# Side-chain changes in a minibinder against a Limnothrix low-complexity protein

The binder covers a surface of loops on a low-complexity protein from Limnothrix, where several arginines lie among aromatic and polar side chains. The target sequence may be one domain of that protein. The 63-residue binder meets it mainly through helices 2 and 3.

Target sequence: MKTSHKTWTAAITFLLAGSLASVAWAQNTTDPQQFISGSARSCQGCDLQEANLSGISRVNARLRQAQLQLANLSDSNFEGSYFTCANLASANLRNTKLRFANFVDANLSGTDLRGADLRNVDLGGAIVDENTNFEGANLEGAKLWDSATLYRSGVDLRRIPRNVEGDLERVRCRNR

Starting binder: SIDERLAEIAKEALEKEDLDLANAVFDIIFAYGDVEDPELDKQFEELHDEYHKKIVAKDDREQ

Every structure here, and every gain, loss or tie, is computed rather than measured. Each design makes one or more swaps in the current lead, initially the starting binder, and is compared with that lead.

## The binder's C-terminal end

Q63Y reduces predicted binding. Q63, the binder's C-terminal residue, only grazes target R119, and the tyrosine variant cannot be placed with confidence. So light a contact does little to explain the loss.

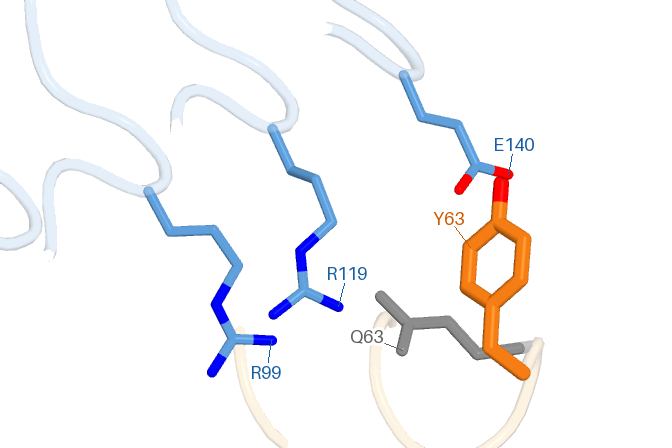
Q63Y, overlaid on the earlier pose near target R99, R119 and E140, with the old side chain gray, the new one orange and target residues blue. These views use one predicted model apiece and draw its polar contacts as dashes; the description keeps to bonds found in a majority of the models.

V56I leaves predicted binding essentially unchanged. Isoleucine rests against target R99 and F100 as valine does in helix 3, although binder I28 loses contact with target L168. The patch appears to accept a slightly larger nonpolar group. The swap is not kept.

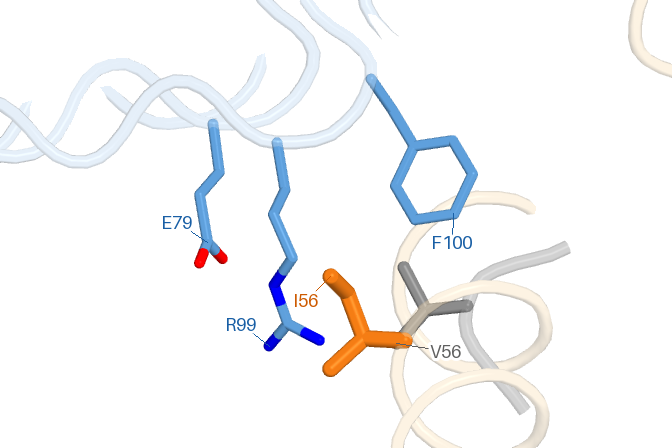
V56I beside target E79, R99 and F100.

With V56Q, predicted affinity falls sharply. No reliable pose remains to show the new contacts. Since isoleucine is tolerated, the F100 ring and the aliphatic part of R99 probably suit a branched hydrocarbon better than a polar amide.

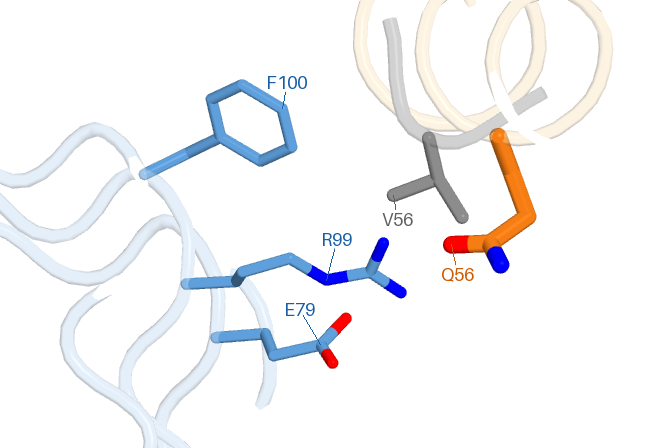
V56Q, overlaid on the earlier pose beside target E79, R99 and F100.

## Helix 2 and the edges of the site

A31L lowers predicted affinity. The alanine's methyl group, on helix 2, lies against target Y82, while the leucine variant has no dependable pose. There may be too little room for the larger side chain.

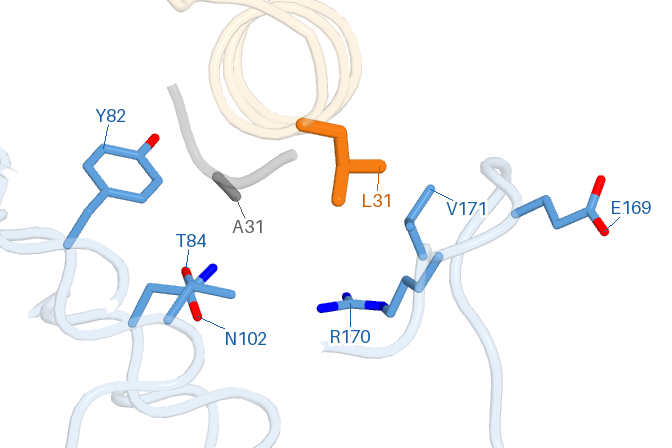
A31L, overlaid on the earlier pose near target Y82, T84 and R170.

Predicted binding is greatly reduced by D27W+F30L. In helix 2, D27 sits near the like-charged target D122, and F30 lies against target R62 and Y82. The variant's placement is uncertain. Any relief from charge repulsion may be outweighed by tryptophan's bulk or the loss of the phenyl ring, but the effects cannot be separated.

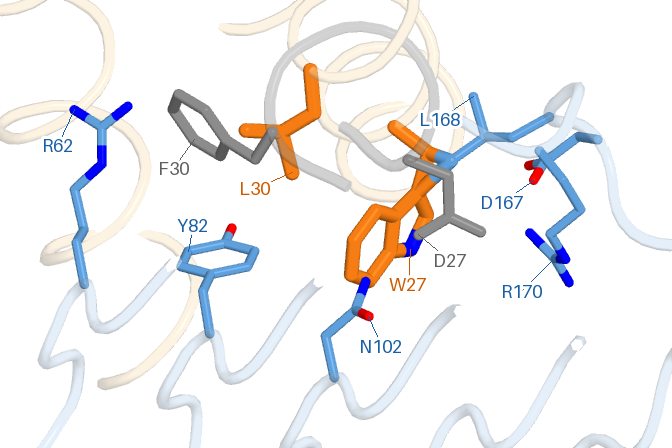
D27W+F30L near target R62, Y82, N102 and L168.

D60W causes a steep fall in predicted affinity. D60, late in helix 3, forms a salt bridge with target R99. Tryptophan cannot supply that charge pairing, which plausibly explains why the variant finds no convincing pose.

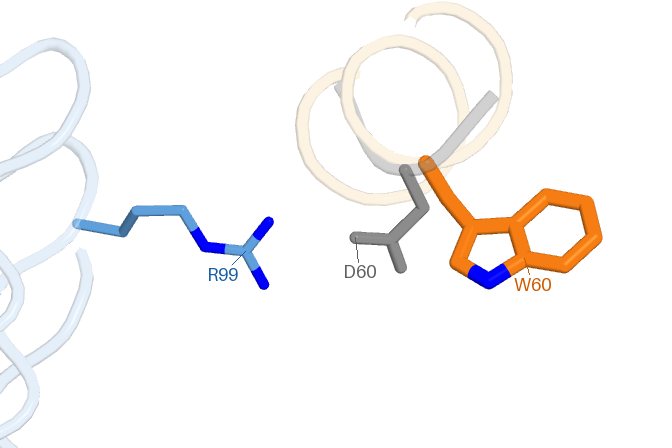
D60W, overlaid on the earlier pose beside target R99.

For D34E, predicted binding is about the same. D34, in the loop after helix 2, hydrogen-bonds to target Q44 and forms a salt bridge with target R64. The longer glutamate merely brushes Q44, and binder I28 loses target L168, so these particular contacts seem dispensable when the charge is retained. The lead keeps aspartate.

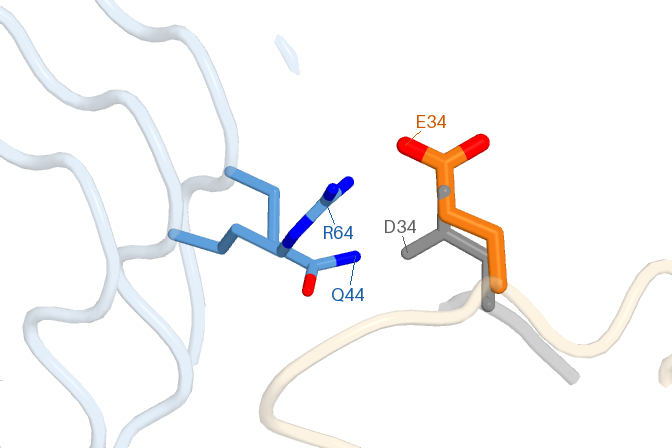
D34E beside target Q44 and R64.

F30L+K42E strongly reduces predicted binding. It removes the ring lying against target R62 and Y82 and reverses the charge of a helix 3 lysine that only skims target Q27. No trustworthy pose results. Both designs containing F30L fare poorly, which casts suspicion on that swap, though it is never tested alone.

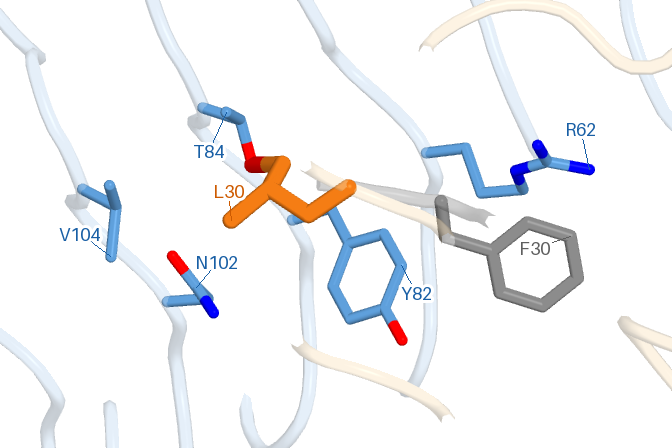
F30L near target R62, Y82 and N102.

## The binder's ring-bearing residues

Predicted affinity falls far with H52D. In helix 3, H52 lies against target V59, N60 and E79 and hydrogen-bonds to E79. The variant's pose is unresolved, but aspartate lacks the ring and would bring a negative charge up to the glutamate.

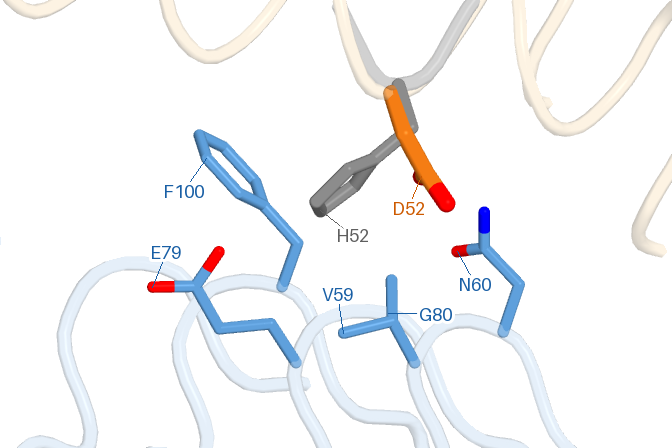
H52D, overlaid on the earlier pose near target V59, N60 and E79.

Y32L+V56I also brings a large drop in predicted affinity. Y32, on helix 2, leans on target R170 and hydrogen-bonds to it, while V56 meets target R99 and F100. The variant cannot be positioned reliably. Because V56I alone is neutral, the likely cause is Y32L, which removes both ring and hydroxyl.

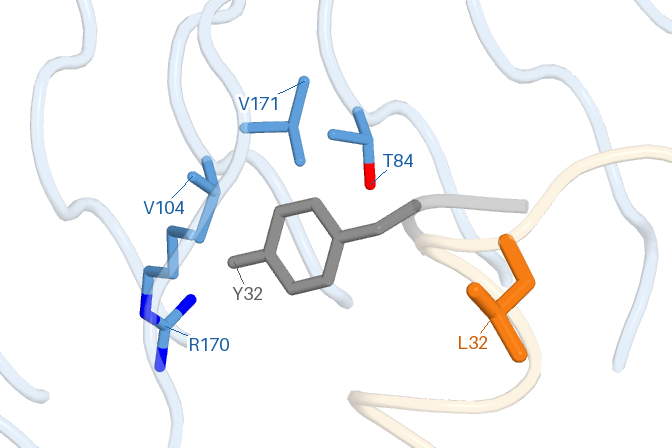
Y32L, overlaid on the earlier pose near target T84, V104 and R170.

With L21D+H48Y, predicted affinity rises, and this design becomes the current lead. Position 21, in helix 2, has no lasting target contact before or after. In helix 3, Y48 keeps the histidine's packing on target N60 and Y82, adds contact with target G80 and hydrogen-bonds to its backbone. Elsewhere, binder A31 gains packing on target T84 and binder E45 on target R41, while binder I28 and V56 lose target L168 and R99, respectively. Tyrosine's longer reach is a plausible source of the gain, but L21D may contribute.

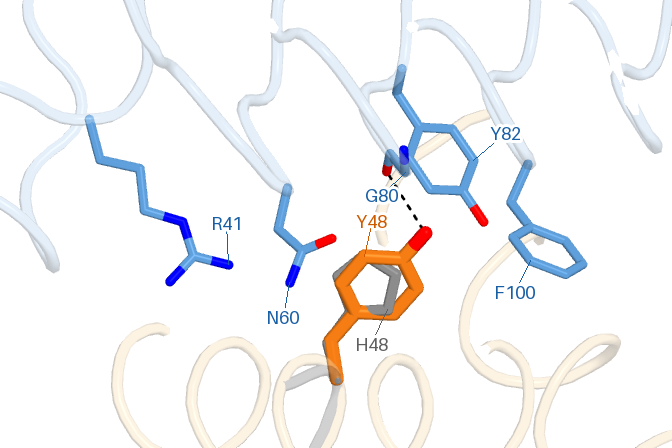
H48Y near target N60, G80 and Y82.

H52N sharply reduces predicted binding. In the new lead, H52 still packs against target N60 and E79 and hydrogen-bonds to E79, whereas the asparagine variant has no well-defined pose. As a neutral replacement fares poorly too, charge repulsion is not a sufficient explanation at this position. Histidine's ring shape and reach probably matter.

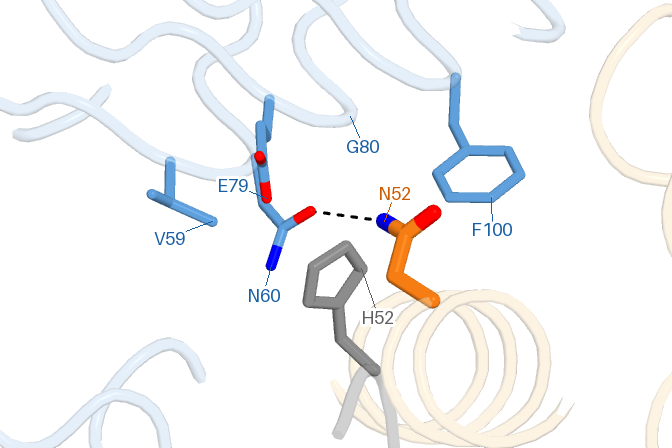
H52N near target V59, N60 and E79.

## Helix 3 opposite target R41 and R62

D41E+E45K lowers predicted affinity severely. Binder D41 and E45 each form a salt bridge with target R62, and E45 also rests on target R41 and R62. The variant yields no credible pose. A lysine facing arginines is the more obvious liability, although lengthening D41 may also be costly.

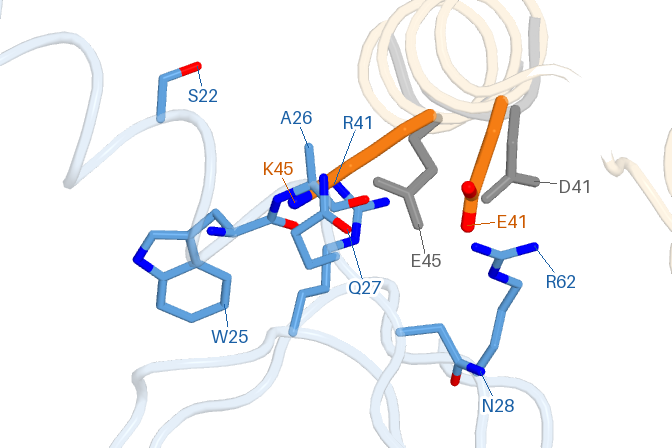
D41E+E45K, overlaid on the earlier pose near target Q27, R41 and R62.

Predicted binding is much reduced by D49E. Aspartate pairs with target R41 and hydrogen-bonds to target N60. Glutamate keeps the salt bridge but loses the hydrogen bond, the binder shifts, and its E45 no longer packs on R41. Charge alone appears insufficient here, with the shorter acid better placed to reach both partners.

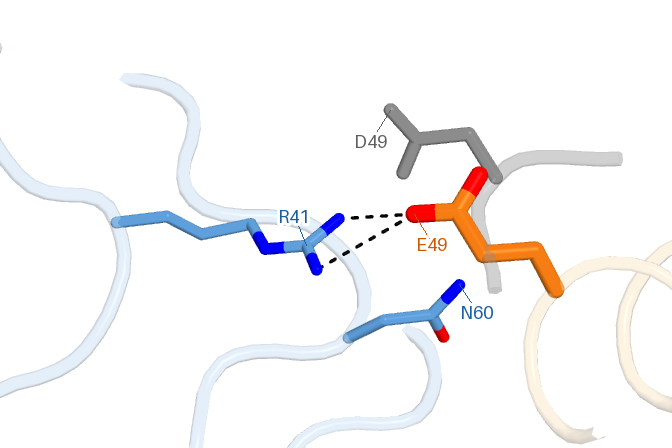
D49E beside target R41 and N60.

## The periphery and the binder's helix ends

I2E improves predicted binding and joins L21D and H48Y in the current lead. Neither isoleucine nor glutamate at this helix 1 position makes sustained contact with the target, so contacts do not explain the gain. An acid near a helix's N-terminus can stabilize it, and extra negative charge could suit an arginine-rich site, but both ideas are conjecture.

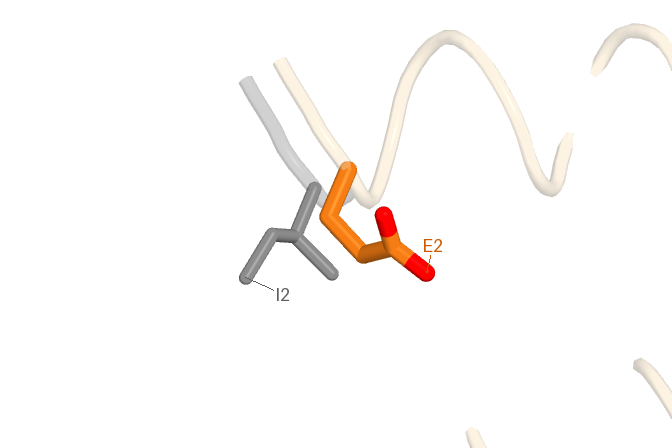
I2E, with no target residue close enough to be drawn.

With D34L, predicted affinity falls. The loop loses its hydrogen bond to target Q44 and salt bridge with target R64, leucine makes no persistent contact, and the pose moves. Given that glutamate is tolerated, an acidic or polar character seems to matter more than the exact bonds.

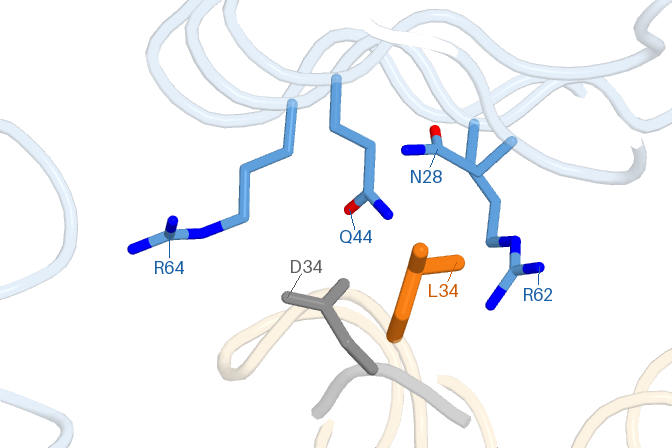
D34L near target Q44, R62 and R64.

E39R makes no appreciable difference to predicted binding and is not retained. The glutamate, early in helix 3, is in marginal contact with target W25, and arginine has no regular partner. Tolerance of a charge reversal suggests that this position contributes little.

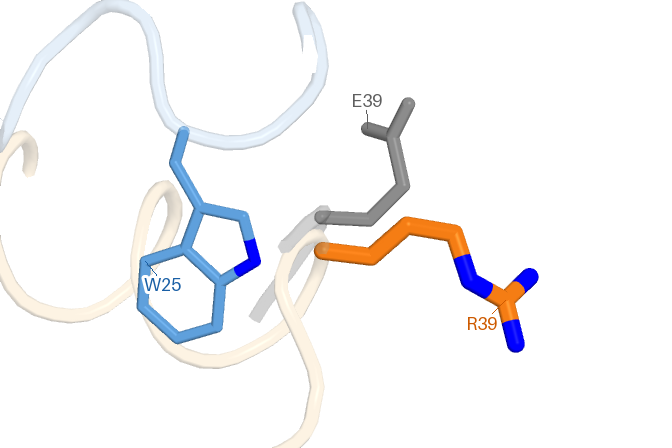
E39R beside target W25.

P38H+D49M produces a large fall in predicted affinity. Binder H38 rests on target W25 as the proline does. M49, however, loses the salt bridge with target R41 and only grazes target N60. The pose shifts, and binder E45 again loses its packing on R41. The resemblance to D49E points toward position 49, although P38H is not tested separately.

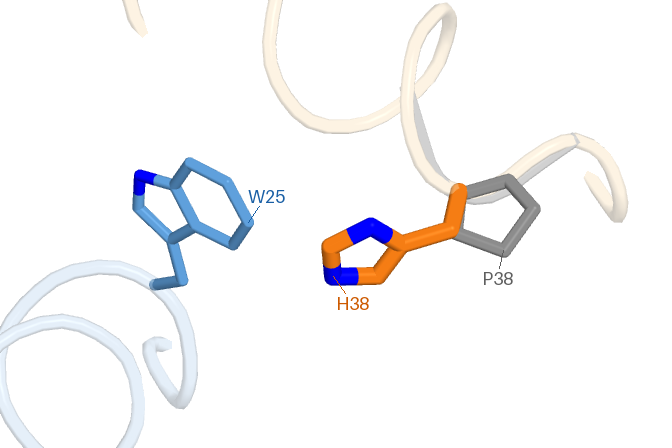
P38H beside target W25, with the old binder overlaid on the new pose.

Predicted affinity rises with A31G, which enters the current lead. Alanine packs against target Y82 and T84, whereas glycine only lightly touches these and target R64. The binder repositions: D27 gains a backbone hydrogen bond with target Y82, G33 gains one with target R64, and Y32 settles against target T84. Together with the result for leucine, this suggests that even a methyl group keeps the end of helix 2 from its preferred fit.

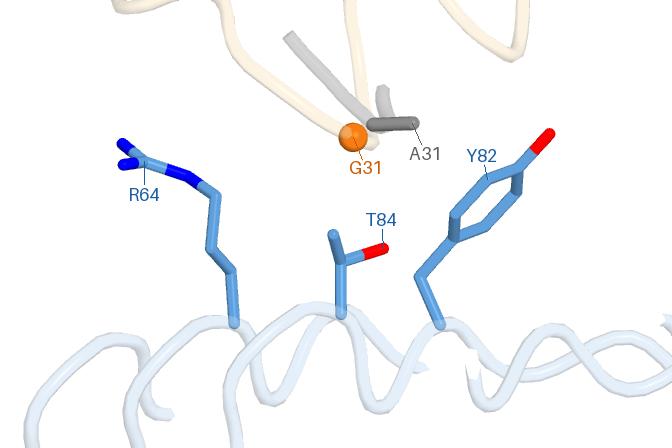
A31G near target R64, Y82 and T84.

## What the target wants from a binder

The best design overall carries I2E+L21D+A31G+H48Y. Its predicted binding is greatly improved over the starting binder, and its interface is modelled with confidence.

Final binder: SEDERLAEIAKEALEKEDLDDANAVFDIIFGYGDVEDPELDKQFEELYDEYHKKIVAKDDREQ

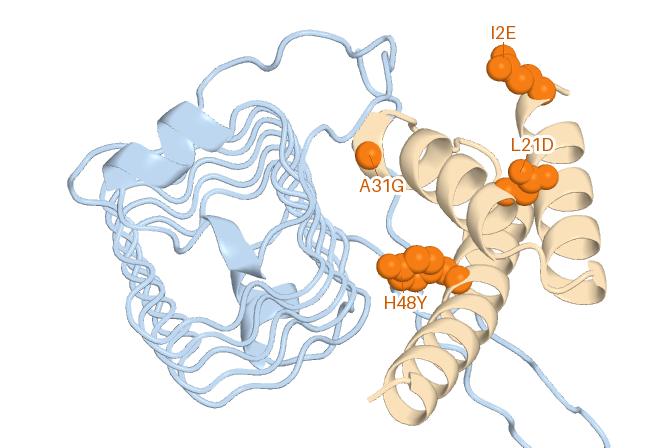
The whole final complex, with the target pale blue, the binder pale orange and side chains that differ from the start as orange spheres.

Along helix 3, the predictions favor acids facing the target's arginines: binder D41 and E45 at R62, E45 and D49 at R41, and D59 and D60 at R99. Position 49 prefers aspartate, which also reaches target N60. Between these acidic groups, they favor histidine at 52 against target E79 and, with the caveat that it arrives alongside L21D, tyrosine at 48 reaching the target's G80 backbone. Binder I55 and V56 cover target F100, with valine or isoleucine acceptable at 56.

On helix 2, the predictions favor glycine at 31 between aromatic neighbors, though the evidence for the rings comes from paired swaps. Binder F30 lies against target R62 and Y82, and in the final pose Y32 packs on target T84 and hydrogen-bonds to target D105. They also favor an acid at 34, glutamine over tyrosine at 63, where Q63 now hydrogen-bonds to target R119, and glutamate at 2, away from the interface.

The changes to avoid, by these predictions, are bulk at 31, a polar amide at 56, a short replacement for H52, a longer side chain at 49, hydrophobic residues in place of D34 or D60, and probably leucine at 30 or 32 and positive charge at 45.